The binder covered a mostly helical surface of a DUF4254 domain-containing protein from Nocardia. On one side lay the target's N-terminus and the aromatic side chains of its first helix, and on the other ran a helix rich in polar and charged residues.

Target sequence: MSWADFHARTDILHTVLDRVARSRLPLNPADPTLFEGLPELERLFGGVDGVLLALRARWQNHLDVKLEHALAQGKSVPQVVHELTAEQPALRAILDAFDTDRLYYRRPRARALAG

Starting nanobody: EVQLQASGGGFVQPGGSLRLSCAASGYTGGLEFVGWFRQAPGKEREFVSAIEWYLLSNTYYADSVKGRFTISRDNSKNTVYLQMNSLRAEDTATYYCAPLYEDGDFDNAALAKYWGQGTQVTVSS

The predicted pose of the binder on its target:
């Protein structure tokens, strides 16, 4: 992918998360407006499932990094999840509304952990 | 804060190869992408390549280096590599690596705080 593709992917993810942040909770997964008007979405992500998988992977990366530090400090996994949810509520909300665990566990992993 | 250090530059003939390394140290938490940039004398710093730190490991290339350069990562060494093949005189530059974040700016001013000394690549006959 190109540098322009990098920017376009980032903009789509920011737009979706910003729409979630302005939405009433709980989110309606049948609401078409969350992903409307994003003309490069199909090309860059292969569709809405690709966007959701990317957001799920982002959550897992942040969680894994937090766990490396927090477990050394004696925090439990539920405490770390609670803290990350408070830090990134829109990301948690969209992942709660869509069955992204099914998407995530059915795709081959490219890489499990950073660092 | 994460620290990224570029190395592996040198002198090569046109058509030659080099492999650059970008070693991560300090706090690597929250690192989303590593990007390579280069600057030739009298020119602005330009994008070369980037790799996602995510599970999905997507890679990105400037049009001028596609098919000649390959970016990769070694988890055991916290290092990103840029394999540069079929080098040309126009690839002569100082090469830098920096973290990239989805919510960050990617212009030269915003990334300036991450640059180090870089590593020199010189391609000459």
């Amino acid at each position: 992918m190109s540098w322009a593709d990098f920017h376009a992917r980032t903009d789509i993810l920011h737009t979706v998360l910003d729409r979630v942040a302005r939405s009433r909770l709980p989110l309606n997964p049948a609401d078409p407006t969350l992903f409307e008007g994003l003309p490069e979405l199909e090309r860059l992500f292969g569709g809405v499932d690709g966007v959701l998988l990317a957001l799920r992977a982002r959550w897992q990366n942040h969680l894994d990094v937090k766990l490396e530090h927090a477990l050394a400090q004696g925090k439990s996994v539920p405490q770390v999840v609670h803290e990350l949810t408070a830090e990134q509520p829109a990301l948690r909300a969209i992942l709660d509304a869509f069955d992204t665990d099914r998407l995530y566990y059915r795709r081959p992993r490219a890489r499990a952990l950073a660092g | 804060e994460v620290q990224l250090q570029a190395s592996g530059g040198g002198f090569v003939q046109p058509g030659g190869s080099l492999r650059l390394s970008c070693a991560a140290s300090g706090y690597t938490g929250g690192l989303e992408f590593v990007g390579w940039f280069r600057q030739a004398p009298g020119k602005e710093r330009e994008f070369v390549s980037a790799i996602e730190w995510y599970l999905l490991s997507n890679t990105y290339y400037a049009d001028s280096v596609k098919g000649r350069f390959t970016i990769s990562r070694d988890n055991s060494k916290n290092t990103v590599y840029l394999q540069m093949n079929s080098l040309r005189a126009e690839d002569t530059a100082t090469y830098y690596c920096a973290p990239l974040y989805e919510d960050g700016d990617f212009d030269n001013a915003a990334l300036a705080k991450y640059w180090g000394q870089g590593t020199q690549v010189t391609v000459s006959s």

All structures and changes in binding described here were predicted, not measured. Residues are numbered sequentially along each chain rather than by an antibody scheme. Each variant was made from, and compared with, the best binder so far, called the working design.

## Variant 1: Y54R/Y101S

With Y54R/Y101S, the target was predicted to be held far more tightly. In the binder's CDR2 loop, Tyr54 had rested against target Asn61, whereas Arg54 formed a salt bridge with target Asp64. In CDR3, Tyr101 had lacked a steady partner, and Ser101 only grazed target Phe6.

The new charge pair is a plausible cause, but two residues changed and the binder shifted, so the credit cannot be assigned. Both mutations entered the working design.

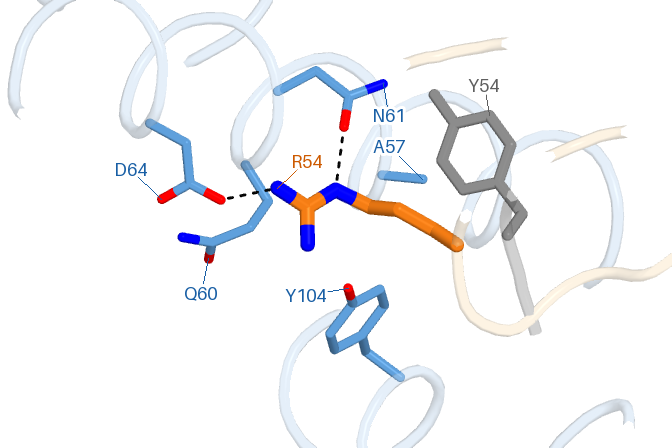
Y54R near target Asn61 and Asp64, with the old side chain gray, the new one orange and target residues blue. Each close-up shows one of several predicted models, with close polar atoms joined by dashes; the text goes by what most predictions agree on, which may be fewer bonds.

## Variant 2: E102N/D103E

In the model, E102N/D103E made the binder less sticky. In CDR3, Asn102 replaced the glutamate's salt bridge to target Arg58 with hydrogen bonds, while Glu103 took over the bridge and reached target His62. The binder also shifted, losing a backbone hydrogen bond from its Tyr61 to target Trp3. The contacts alone did not clearly explain the decline.

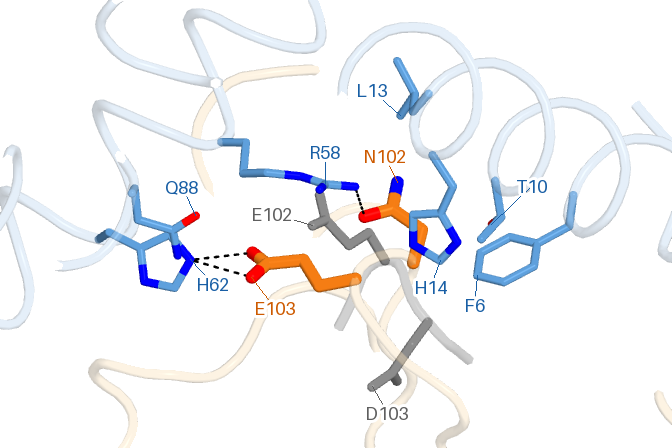
E102N/D103E near target Thr10, His14, Arg58 and His62.

## Variant 3: E52W

The predicted effect of E52W was a far looser hold. Glu52 in CDR2 had formed a salt bridge with target Arg9, and with tryptophan there the binder could not be placed reliably. Lost charge, added bulk or both may have been responsible.

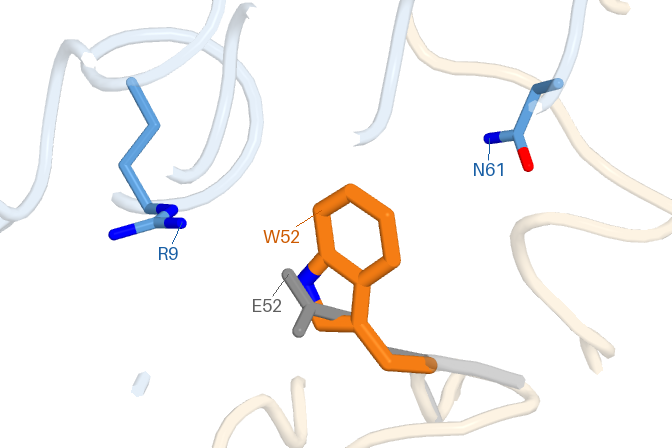
E52W near target Arg9 and Asn61.

## Variant 4: G30R/L56Q/L100F

With G30R/L56Q/L100F, predicted binding suffered badly, and no dependable complex emerged. Binder Gly30 had skimmed the target's polar helix, Leu56 had touched target Leu53, and Leu100 had nestled against target Trp3 and Phe6. A larger side chain at 30 or 100 could have crowded the interface, though neither was isolated.

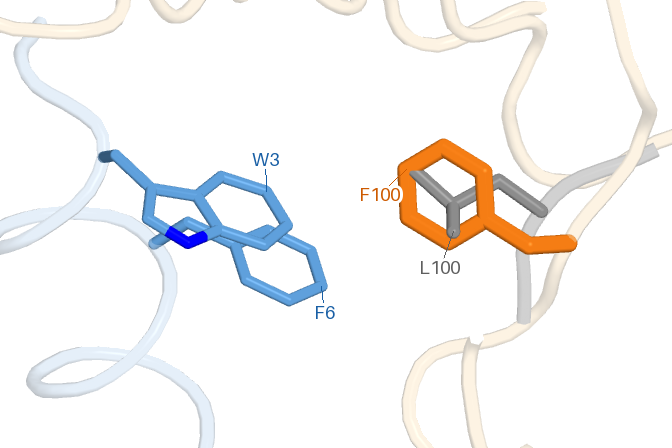
L100F beside target Trp3 and Phe6.

## Variant 5: N58R

A binder carrying N58R was expected to hold the target far more weakly. Asn58 in CDR2 had lain against target Met1, and the variant had no well-defined binding position. Repulsion from nearby target Arg9 may have contributed in this background.

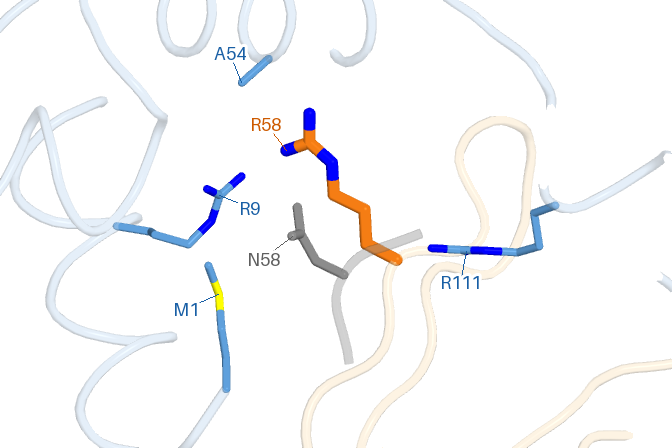
N58R near target Met1, Arg9 and Arg111.

## Variant 6: L100Q

L100Q left the modelled binder far less sticky, with no convincing fit to the target. Leu100 in CDR3 had offered a nonpolar surface to target Trp3 and Phe6. Glutamine's amide prefers water or hydrogen-bond partners, so it probably suited those rings poorly.

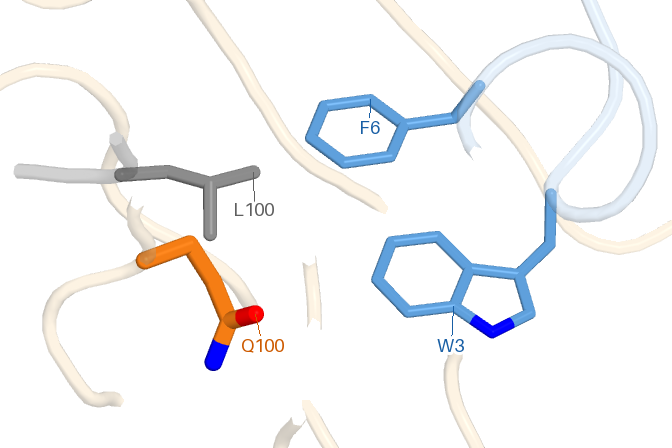
L100Q beside target Trp3 and Phe6.

## Variant 7: G30A/N58R/D103E

After G30A/N58R/D103E, the computed hold was about the same, and the working design stayed. Binder Ala30 only brushed target Val65. Binder Arg58 lay against the like-charged target Arg9, while Glu103 hydrogen-bonded to target His62. N58R was thus tolerated in this company, perhaps because a gain elsewhere offset its cost.

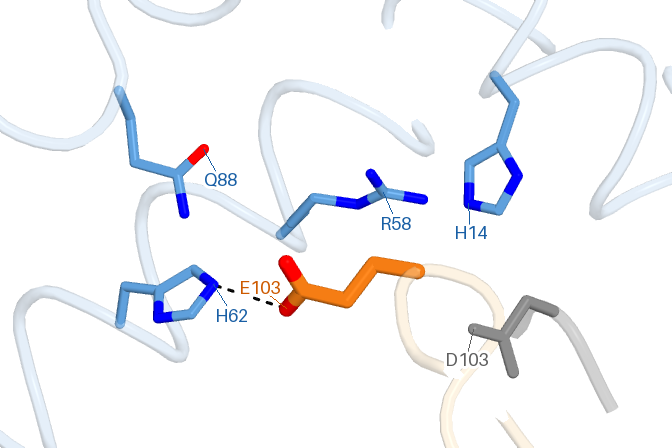
D103E near target His14, Arg58 and His62.

## Variant 8: Y27N/T59V

Predicted binding suffered with Y27N/T59V. Tyr27 in CDR1 had lain across target Asp64 and Glu68, hydrogen-bonding to the backbone of the former, but the shorter Asn27 hardly reached the surface. Binder Val59 kept threonine's backbone bond to target Met1, which makes the missing tyrosine the likelier cause.

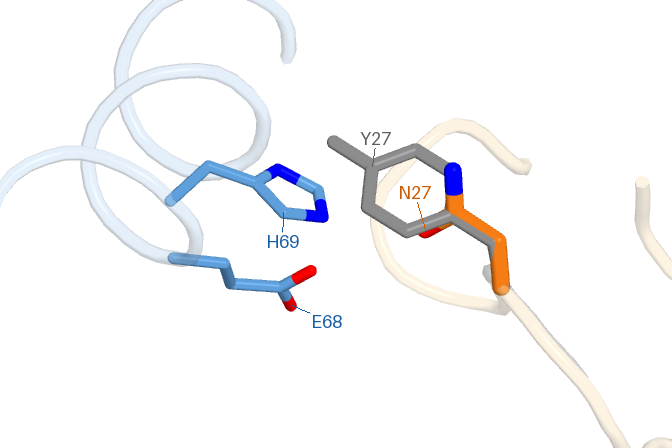
Y27N near target Glu68 and His69.

## Variant 9: D103E

With D103E alone, the target was predicted to be held more tightly. Binder Asp103 had only skimmed the target's first helix. One methylene longer, Glu103 settled against target Arg58 and His62 and hydrogen-bonded to the histidine. As the binder shifted, its Glu102 switched salt-bridge partners from target Arg58 to Arg9.

D103E joined the working design. Its gain implied that the accompanying mutations had been a burden in variants 2 and 7.

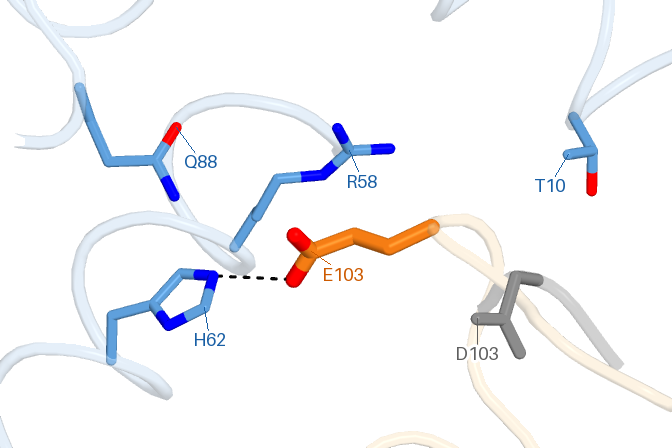
D103E near target Thr10, Arg58 and His62.

## Variant 10: L31V

L31V rendered the binder less sticky in the prediction. Both side chains at this CDR1 position made only glancing contact with target Asn61. Elsewhere, binder Arg54 lost its packing against that asparagine, while Glu103 gained a salt bridge to target Arg58. These mixed changes offered no clear explanation.

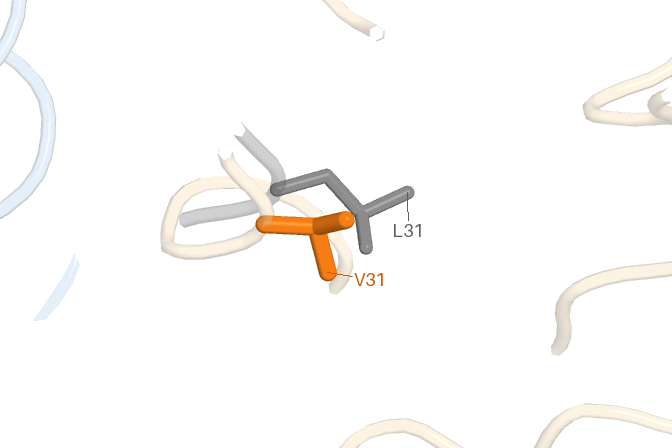
L31V, with no target residue close enough to show.

## Variant 11: E32T

The modelled hold after E32T was neither appreciably tighter nor looser. Glu32 in CDR1 had leaned on target Asn61, which Thr32 scarcely reached. Neither that contact nor the negative charge seemed essential here, but the mutation was not kept.

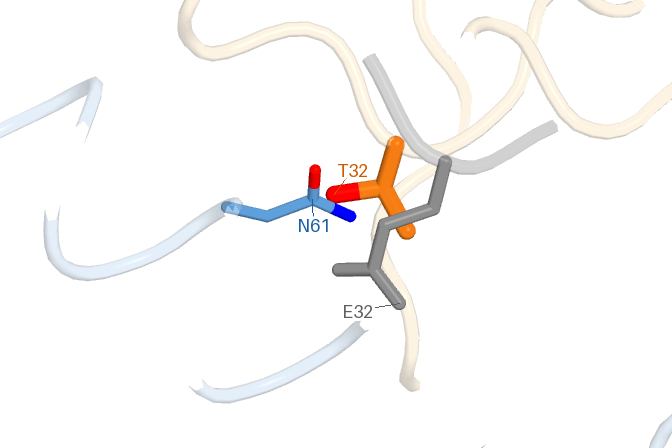
E32T beside target Asn61.

## Variant 12: S57A

As for S57A, predicted binding was essentially unaffected. Neither serine nor alanine at this CDR2 position had a steady partner on the target, so removing the hydroxyl apparently cost little. The working design retained serine.

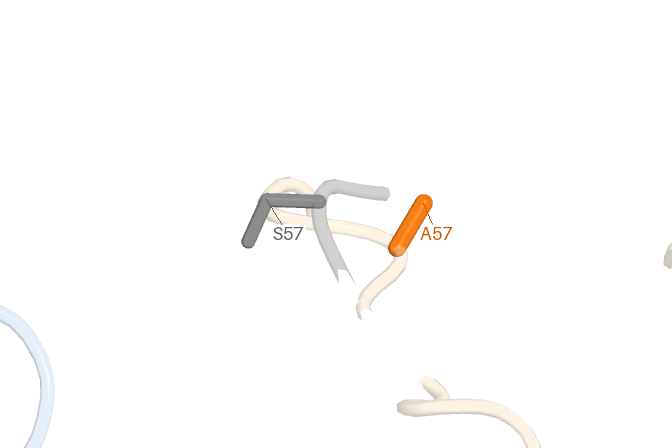
S57A, with no target residue near enough to be drawn.

## Variant 13: L56D/E102N/F106N

A binder with L56D/E102N/F106N was expected to hold the target more tightly. Leu56 in CDR2 had by now no steady contact, whereas Asp56 formed a salt bridge with target Arg107. Nearby, binder Arg54 gained contact with target Ala57 and a hydrogen bond to target Tyr104.

CDR3, meanwhile, gave up contacts. Asn102 kept only a backbone hydrogen bond to target Arg58, and Asn106 lost most of phenylalanine's packing against target Trp3, Phe6 and His7. The CDR2 gains may have outweighed those losses. All three mutations were carried forward.

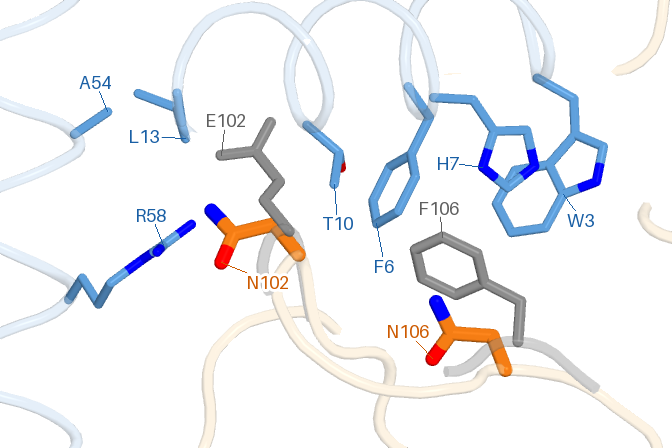
E102N/F106N near target Trp3, Phe6, His7 and Arg58.

## Variant 14: L55S/E103D

In the model, L55S/E103D made the binder less sticky. Leu55 in CDR2 had covered a hydrophobic patch formed by target Leu53, Ala57 and Tyr104. Small, polar Ser55 left that patch, and binder Arg54 lost its contacts there too. Binder Asp103 kept the salt bridge and hydrogen bond but no longer packed against target His62, so either mutation could have contributed.

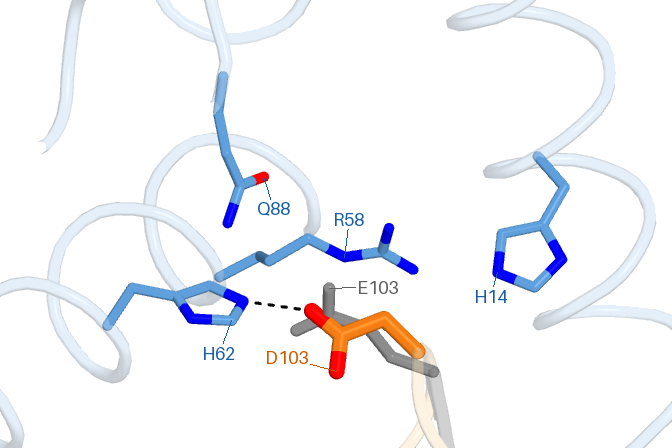
E103D near target Arg58 and His62.

## Variant 15: Y27H/G29S/E103H

The computed effect of Y27H/G29S/E103H was a looser hold. In CDR1, His27 and Ser29 both hydrogen-bonded to target Glu68, but the tyrosine's contacts with target Asp64 disappeared. Binder His103 still bonded to target His62 while losing the salt bridge to target Arg58. The new hydrogen bonds apparently did not repay those losses.

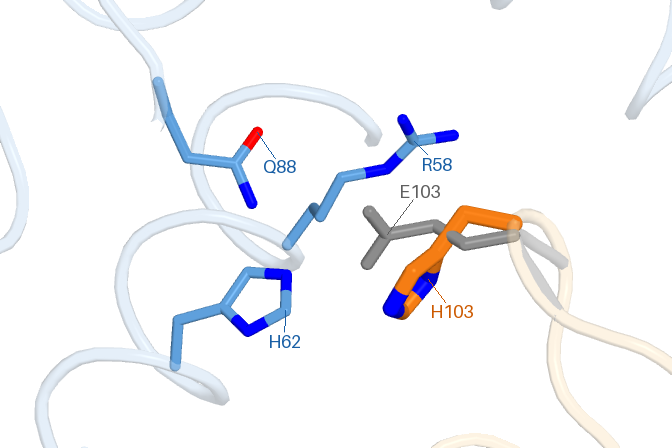
E103H near target Arg58, His62 and Gln88.

## Variant 16: E32Q/E103S

With E32Q/E103S, predicted binding fell sharply, and the binder's placement became unreliable. Serine lacks the reach and charge that Glu103 had brought to target Arg58 and His62. Since binder position 32 had earlier tolerated neutral threonine, E103S is the stronger suspect, though it was not tested alone.

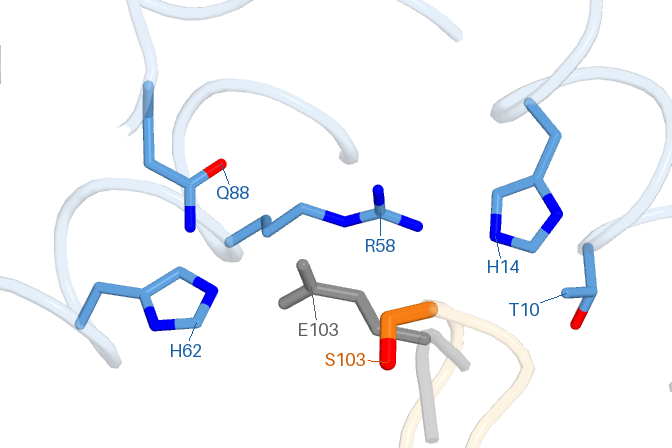
E103S near target His14, Arg58 and His62.

## Variant 17: E32K/F33W

With E32K/F33W in CDR1, the target was predicted to be held far more weakly. Glu32 had touched target Asn61 and Phe33 had met target Phe6, but the variant gave no trustworthy complex. Lysine may have been repelled by target Arg58, or tryptophan may have been too large for the aromatic contact.

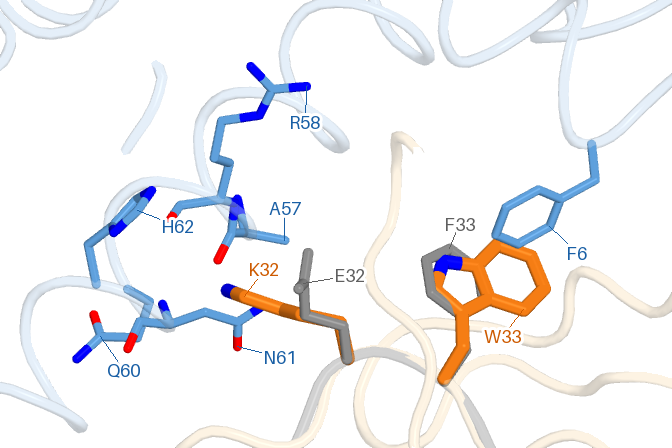
E32K/F33W near target Phe6, Arg58 and Asn61.

## Variant 18: R54P/N58D/N102Y

R54P/N58D/N102Y left the modelled binder far less sticky and without a settled position. Proline cannot reproduce Arg54's salt bridge to target Asp64 or its hydrogen bonds to target Asn61 and Tyr104, and it may have distorted CDR2. The other mutations put a charge beside target Met1 and a bulky ring near target Arg58, leaving several possible causes.

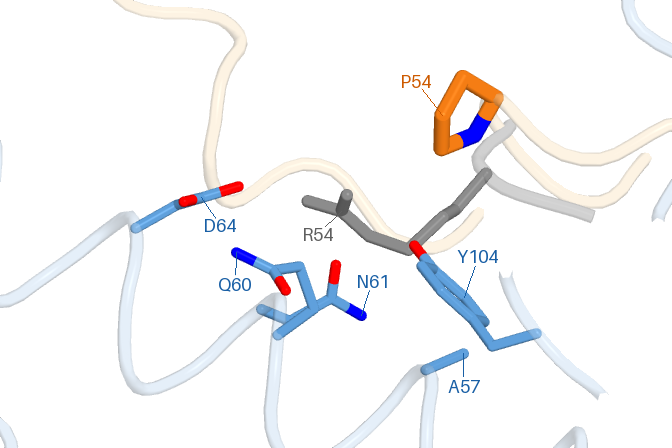
R54P near target Asn61, Asp64 and Tyr104.

## Variant 19: Y27R/L31T/R54Q

After Y27R/L31T/R54Q, the predicted hold was looser. Binder Gln54 kept only a faint contact with target Asn61, and Arg27 touched target His69 instead of Asp64 and Glu68. Binder Thr31, like leucine before it, hardly met the target. Losing both links to target Asp64 plausibly explains the decline.

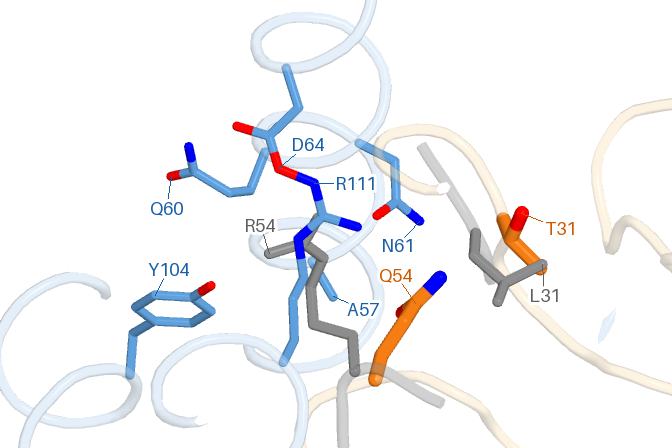
L31T/R54Q near target Asn61, Asp64 and Tyr104.

## What this target wants

The best design was variant 13, carrying Y54R/L56D/Y101S/E102N/D103E/F106N. It was predicted to bind far better than the starting nanobody, with a confidently modelled interface.

Final sequence: EVQLQASGGGFVQPGGSLRLSCAASGYTGGLEFVGWFRQAPGKEREFVSAIEWRLDSNTYYADSVKGRFTISRDNSKNTVYLQMNSLRAEDTATYYCAPLSNEGDNDNAALAKYWGQGTQVTVSS

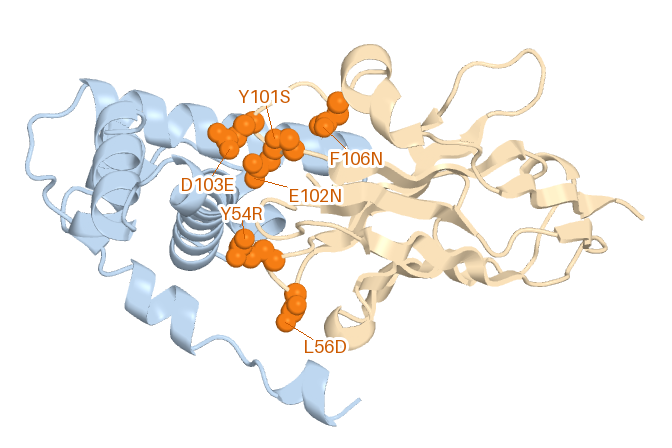
The final complex, with the target pale blue, the binder pale orange and side chains that differ from the start as orange spheres.

The predictions favor complementary charges with enough reach: binder Arg54 facing target Asp64, and binder Glu103 against target Arg58 and His62. Binder Asp56 opposite target Arg107 fits the same pattern, although of these three only Glu103 was tested alone.

They also favor nonpolar cover where the target is hydrophobic, with binder Leu100 on target Trp3, Phe33 on target Phe6, and Leu55 on target Leu53, Ala57 and Tyr104. Binder Tyr27 supplies both a ring and a hydrogen bond at target Asp64, while binder residues 59 to 61 hold the target's N-terminus, partly through their backbone.

The models argue against glutamine at binder position 100, tryptophan in place of Glu52, valine at 31 and arginine introduced alone at 58. Less directly, they discourage replacing Tyr27, Arg54 or Leu55, shortening or neutralizing Glu103, and pairing lysine at 32 with tryptophan at 33.